Minibinder design against a Pseudoalteromonas Mor domain protein

An arginine stands out on one helix of the target, its long, charged side chain next to a run of valines and an alanine. The target is a Mor transcription activator domain-containing protein from Pseudoalteromonas, and the binder is a 63-residue miniprotein with two helices. All structures here are models, and every effect on binding is a computed estimate that no experiment has checked.

Target sequence: MAELTIDLAVLPHGVRVYVAVLGVQKALKLLQEHQNRMFYIPAEPGPEHEFSKVFGTDLAMRIAQEHGCKSYQVPTAGKVLAQLRNRQIIEAYKAGAHVNQLVEQFGLTRQHITNLVRQAEPDAAAIEDWLGQRGDGHLQQELF

Starting binder: SSYRLERNIRVLRELIRYAERMVERMKRRGSSEGEIREVEENIRQFKSSLRLLERIREERRRQ

Here is the predicted structure of the unmutated complex.
Amino acid sequence: MAELTIDLAVLPHGVRVYVAVLGVQKALKLLQEHQNRMFYIPAEPGPEHEFSKVFGTDLAMRIAQEHGCKSYQVPTAGKVLAQLRNRQIIEAYKAGAHVNQLVEQFGLTRQHITNLVRQAEPDAAAIEDWLGQRGDGHLQQELF
Amino acid sequence: SSYRLERNIRVLRELIRYAERMVERMKRRGSSEGEIREVEENIRQFKSSLRLLERIREERRRQ
């Protein structure tokens, strides 16, 4: 099994049902395309309802159990999307992309890109030490 | 961090429960076998990820 690619602890509660029903990849793809959209959710949305056409009738029915008969906003997945973007940056860097190319492609500052790729290259012992030092006041971003 | 790892384990268990309940509802509602199989595949993937995290947790406890 490949390593965990997304830190699940950052999933907002409202996103978790999307991931459970659609799976990680489909949920993130559809949320990236449709986050913050407003839908009126009837008590029993059928397959022809606009929400059902995007996300599927089974998810629509599950959303209706808690949010039926009112307006519902597709949750923001900003933290999860940022993690996916950061992974894409790290993978491109490992594949040989220059920092300048990554700055242009992703629209982030050079410092931000440099910090991301530096974090992606710690040796195994440093990672193990960082995880062991979490509660000592040395603030570092958690890996999971 | 052990703290963050434990949170991820808890979220995976929650996702598994949600997906298992969804499969039960889909079966009662008569959803297609293909739709049910997609959710069942999600469950398998979540369980595989959970086993990985549990192995990492066990390795840390030994170190």
């Amino acid at each position: 099994m490949a390593e965990l690619t997304i830190d699940l602890a950052v999933l907002p509660h409202g996103v978790r049902v999307y991931v459970a029903v659609l799976g990680v990849q489909k949920a993130l793809k559809l949320l990236q395309e449709h986050q913050n959209r407003m839908f009126y959710i009837p008590a029993e949305p059928g397959p022809e309802h606009e929400f059902s056409k995007v996300f599927g009738t089974d998810l629509a029915m599950r959303i209706a159990q808690e949010h039926g008969c009112k307006s519902y906003q597709v949750p923001t997945a900003g933290k999860v999307l940022a993690q996916l973007r950061n992974r894409q940056i790290i993978e491109a860097y490992k594949a040989g992309a220059h920092v300048n190319q990554l700055v242009e492609q992703f629209g982030l500052t050079r410092q931000h890109i440099t910090n991301l790729v530096r974090q992606a290259e710690p040796d195994a012992a440093a990672i193990e030490d960082w995880l062991g030092q979490r509660g000592d006041g040395h603030l570092q971003q958690e890996l999971f | 961090s052990s703290y963050r790892l434990e949170r991820n384990i808890r979220v995976l268990r929650e996702l598994i429960r949600y997906a298992e309940r969804m499969v039960e509802r889909m079966k009662r509602r008569g959803s297609s076998e293909g739709e049910i199989r997609e959710v069942e595949e999600n469950i398998r993937q979540f369980k595989s990820s959970l086993r990985l995290l549990e192995r990492i947790r066990e390795e840390r406890r030994r170190q």

Each candidate mutates the parent sequence, meaning the best binder so far, and is compared with it.

The first candidate combines R4Y, M22D and R25T in the first helix with E35K in the second. Arg4 forms a salt bridge with target Asp7, Met22 lies against target Val21 and Arg62, and Arg25 and Glu35 sit near like charges, the target's Arg62 and Asp58. Predicted affinity falls sharply. The complex cannot be modeled reliably, but losing the salt bridge and placing a carboxylate against a valine may outweigh any relief of repulsion.

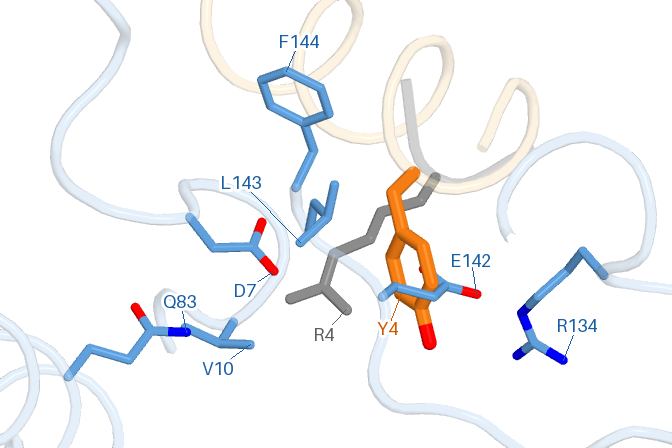
R4Y near target Asp7 and Val10, with the old side chain gray, the new one orange and target residues blue. In every panel, a dashed line is a polar contact in that particular model; the text counts only contacts that most of the models share.

E14I and F46S replace a glutamate paired with target Arg16 and a second-helix ring resting on target Val19 and Ala20. The calculation strongly disfavors the pair and yields no dependable pose. Isoleucine cannot pair with a charge, and serine probably leaves the hydrophobic patch uncovered.

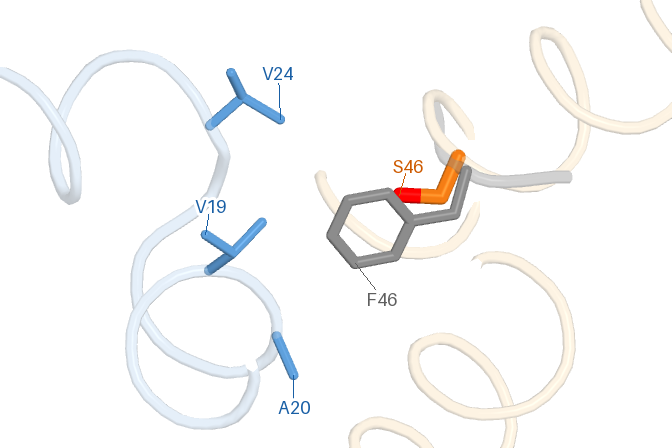
F46S beside target Val19, Ala20 and Val24.

V11P, L15G and M26L all fall in the first helix. Val11 touches target Leu8, Leu15 covers target Arg16, Val19 and Ala20, and Met26 meets target Asp58. Together they are predicted to weaken binding greatly, and the binder's placement becomes uncertain. Proline and glycine both tend to destabilize helices, and glycine also removes a central side chain.

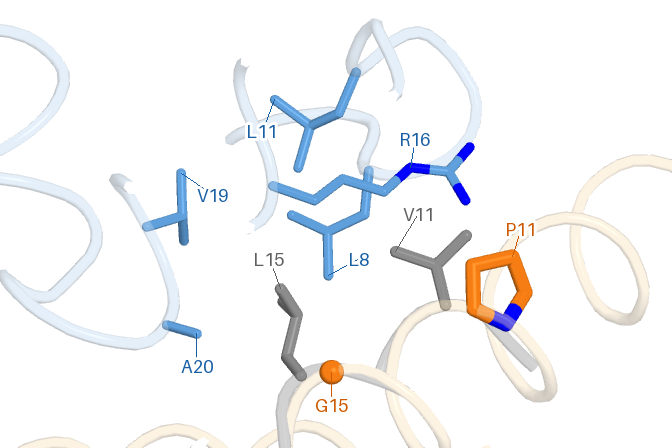
L15G and V11P with target Leu8, Arg16, Val19 and Ala20.

Next come N8G, L12A, Y18F and F46R. Asn8 hydrogen-bonds to target Asp7 and the backbone of target Leu8, whose side chain Leu12 touches. Tyr18 leans on target Ala20 and Arg62, and Phe46 on target Val19 and Ala20. Predicted affinity decreases steeply. No trustworthy structure results, though smaller side chains around Leu8 and a charge on the hydrophobic patch are plausible causes.

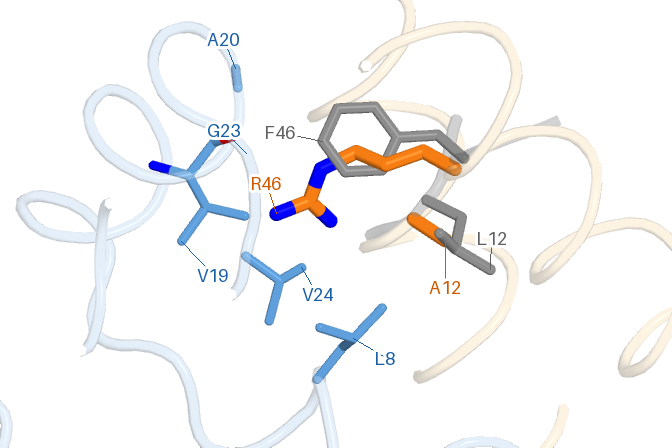
F46R and L12A with target Leu8, Val19 and Ala20.

Another candidate carries V11E, E14V, Y18L and Q63N. Val11 contacts target Leu8, Glu14 pairs with target Arg16, Tyr18 meets target Ala20 and Arg62, and the terminal Gln63 has no lasting partner. The set is heavily disfavored by the calculation, with no settled binding mode. It puts a charge at a nonpolar contact and removes one from a salt bridge, and either could be costly.

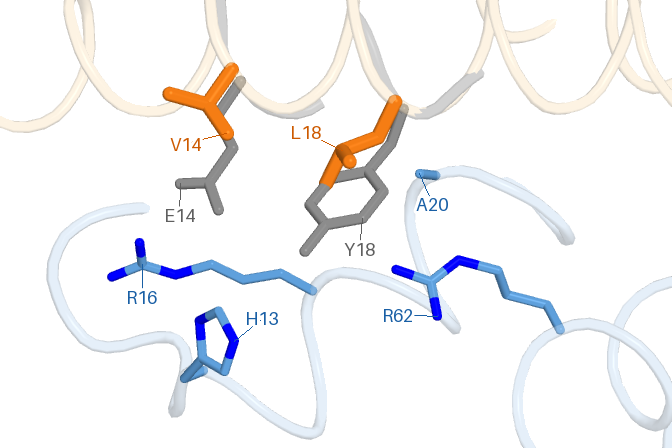
Y18L and E14V near target His13, Arg16, Ala20 and Arg62.

N8Q and L12F enlarge two neighbors, the asparagine bonded to target Asp7 and Leu8 and the leucine lying against Leu8. Predicted affinity drops a long way, and the model finds no convincing fit. Glutamine keeps the amide but moves it outward, and phenylalanine adds bulk, so this corner may have little spare room.

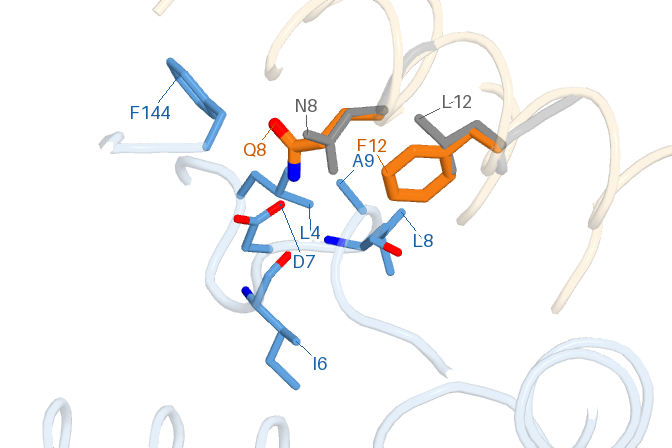
N8Q and L12F around target Asp7, Leu8 and Ala9.

R25F, E35A and F46Y alter the two residues facing like charges, target Arg62 and Asp58, and the ring on target Val19 and Ala20. The combination is predicted to strengthen binding and becomes the parent sequence. In a shifted pose, Phe25 lies against target Met61, Arg62 and Gln65, Ala35 only grazes Asp58, and Tyr46 keeps Ala20 while hydrogen-bonding to the Val19 backbone. Binder Tyr18 loses its contact with Ala20. Reduced repulsion, new packing and the added hydrogen bond may all contribute.

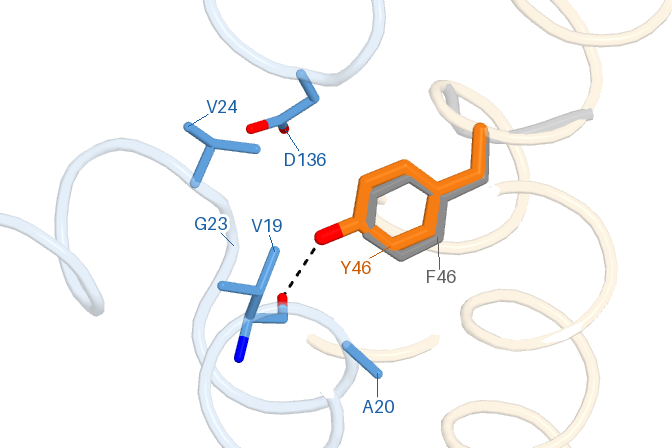
F46Y beside target Val19, Ala20 and Gly23.

R7K and S48A change a first-helix arginine that rests on target Ala9 and a second-helix serine with no regular target contact. Predicted affinity rises, and both mutations are carried forward. Lys7 still meets Ala9, Ala48 stays off the target, and a shift in pose brings binder Asn8 against target Leu8. The contacts explain little, although alanine may stabilize the helix.

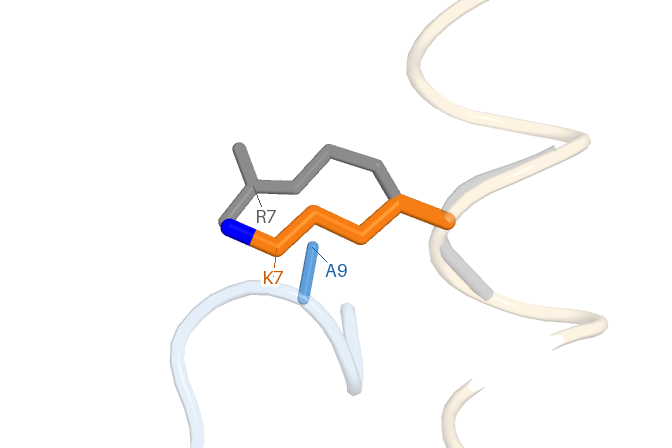
R7K next to target Ala9.

The following candidate has N8H, M26R, S31K and N42F. Asn8 bonds to target Asp7 and Leu8, Met26 and the loop residue Ser31 engage target Asp58, and Asn42 in the second helix bonds to the backbone of target Val21. The calculation disfavors it by a wide margin and leaves the pose unresolved. Three small hydrogen-bonding side chains give way to larger ones, which may not fit so close to the target.

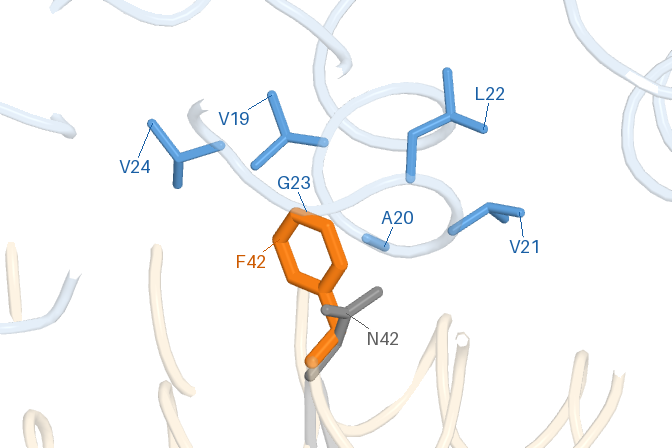
N42F beside target Ala20, Val21 and Gly23.

R4F and R29K replace first-helix arginines, one now touching target Asp7 and His138, the other target Met61. Predicted affinity decreases, so the parent sequence stays. Phe4 meets Asp7 and target Ile127, and Lys29 keeps Met61, but the binder shifts and its Asn8 no longer packs against target Leu8. That loss, or the missing positive charge near Asp7, could be responsible.

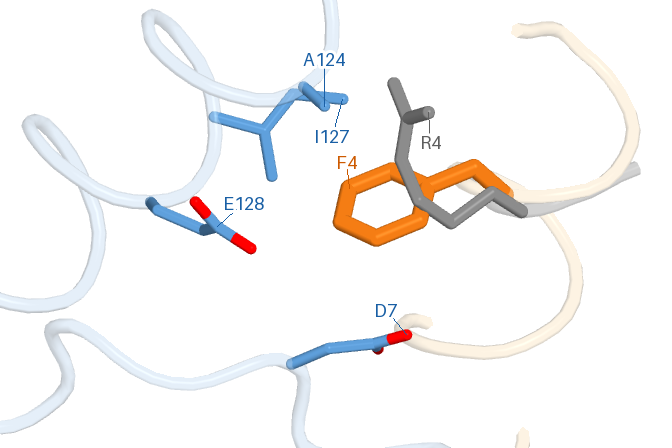
R4F with target Asp7 and Ile127.

R21E, F25M, E54L and R60H span both helices. Phe25 covers target Met61, Arg62 and Gln65, Arg60 brushes target Asp136 and Leu139, and Arg21 and Glu54 have no consistent partners. Predicted affinity increases, making this the parent sequence. Glu21 just reaches Arg62, Met25 keeps only Met61, and Leu54 and His60 make no stable contact. As the pose moves, binder Tyr18 regains target Ala20 and gives up a hydrogen bond to target His13. A better charge match near Arg62 may help, but no mutation can be credited alone.

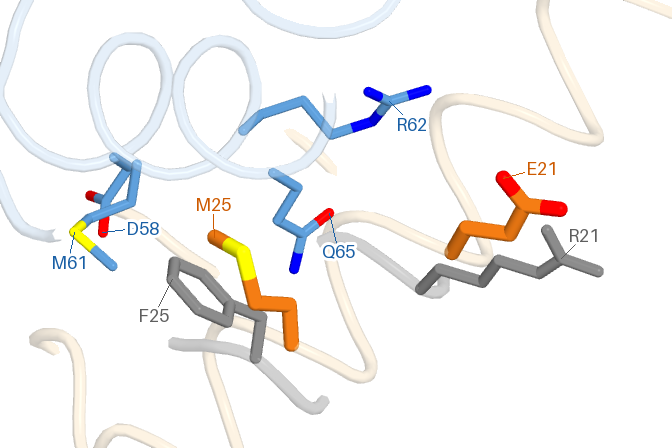
F25M and R21E near target Met61, Arg62 and Gln65.

R4Y returns, this time with S31N. Arg4 forms its salt bridge with target Asp7, and Ser31 hydrogen-bonds to target Asp58. The pair is predicted to weaken binding markedly. Asn31 preserves the bond to Asp58 whereas Tyr4 loses steady contact with the target, which makes the lost salt bridge the likelier cause.

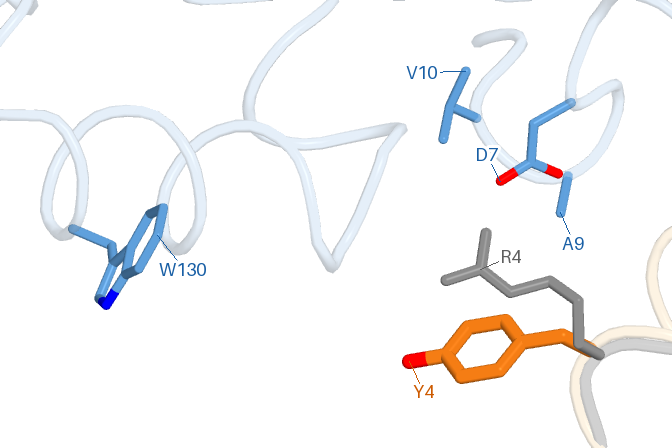
R4Y near target Asp7, Val10 and Trp130.

S1N, L15E, A19L and N42F are tested together. Ser1 skims target Trp130, Leu15 covers target Arg16, Val19 and Ala20, Ala19 also meets Ala20, and Asn42 bonds to the backbone of target Ala20 and Val21. Predicted affinity falls steeply, and no credible complex emerges. Glutamate would probably bury a charge, while the two larger side chains may crowd Ala20.

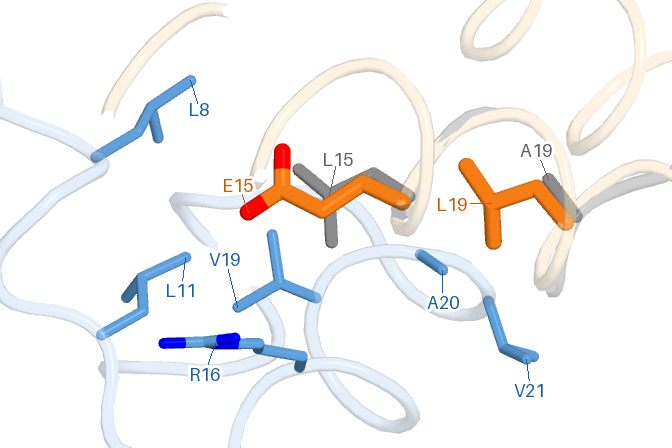
L15E and A19L with target Arg16, Val19 and Ala20.

R4M, E14S, M22L and Y46Q reach across the interface. Arg4 pairs with target Asp7, Glu14 with target His13 and Arg16, Met22 touches target Val21, Asp58 and Arg62, and Tyr46 covers target Val19 and Ala20. This candidate is strongly disfavored by the calculation. Its pose is too uncertain to interpret, but giving up both salt bridges and the ring could account for the result.

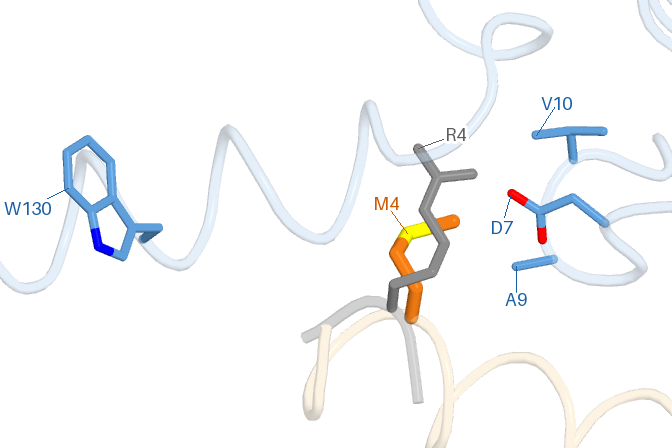
R4M near target Asp7, Ala9 and Val10.

In N8V, R10S, V11W and Y46L, the outgoing residues are Asn8, bonded to target Asp7, Leu8 and Ala9; Arg10, near the like charge of target Arg16; Val11, against target Leu8 and Arg16; and Tyr46, on target Val19 and Ala20. A large decrease in affinity is predicted. The binder moves, with Trp11 on target Pro12, Val80 and Leu84, Val8 and Leu46 making only glancing contacts, and Ser10 none that persists. Binder Arg4 and Lys7 lose target Asp7 and Ala9, so the tryptophan's new packing apparently cannot replace the original anchors.

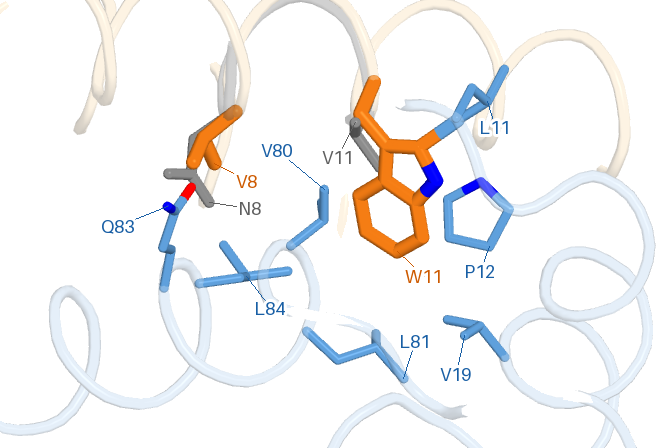
V11W and N8V with target Pro12, Val80, Gln83 and Leu84.

M26Y, R29M and V39I change a methionine against target Asp58, an arginine against target Met61, and a second-helix valine at the fringe of target Ala20 and Val21. They are predicted to weaken binding substantially. Tyr26 adds a hydrogen bond to Asp58, Met29 loses its contact, and Ile39 remains marginal. In the shifted pose, binder Met25 leaves Met61, Ser31 leaves Asp58 and Asn42 loses its bond to Ala20, which likely costs more than the new bond returns.

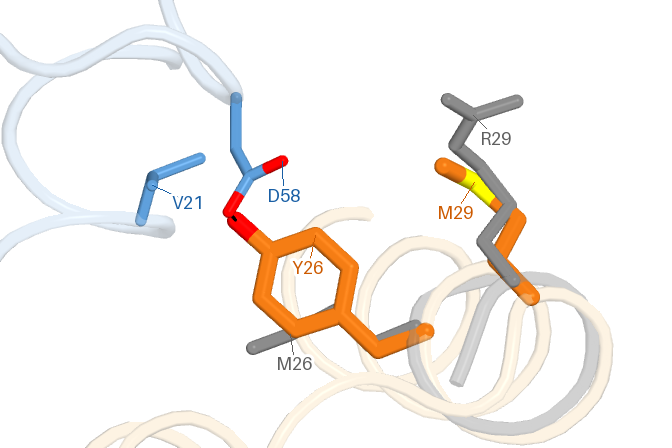
M26Y and R29M near target Val21 and Asp58.

The best design overall is the parent sequence formed by R21E, F25M, E54L and R60H, which also inherits R7K, E35A, F46Y and S48A. Its predicted affinity is far above that of the start, and its interface is modeled with confidence.

Final binder: SSYRLEKNIRVLRELIRYAEEMVEMMKRRGSSEGAIREVEENIRQYKASLRLLLRIREEHRRQ

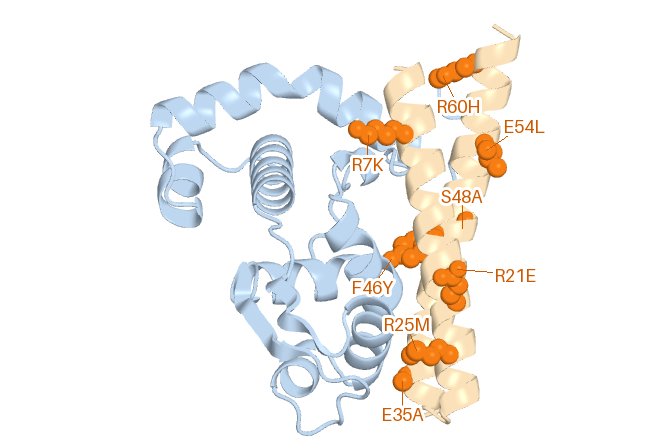
The final complex, with the target pale blue, the binder pale orange and side chains that differ from the start as orange spheres.

The predictions favor a hydrophobic center held between polar anchors, though every candidate changes several residues, so individual preferences are inferred. The target's Leu8, Val19, Ala20 and Val21 suit nonpolar binder residues Val11, Leu12, Leu15, Ala19 and Met22, with aromatic rings at 18 and 46. Tyrosine at 46 also reaches the target backbone, as do the compact amides of Asn8 and Asn42. Target Asp7 is best matched by Arg4 and target Arg16 by Glu14. Near target Asp58, Met61 and Arg62, the favored design has methionines at 25 and 26, Arg29 and a hydrogen bond from Ser31, with the like charges at 25 and 35 removed. Binder Leu5, Leu53 and Ile56 cover target Trp130, a contact no candidate probes directly. The calculations argue against charges in the hydrophobic center, proline or glycine within the first helix, loss of either salt bridge or the ring at 46, and extra bulk at 8, 11, 12, 19 and 42.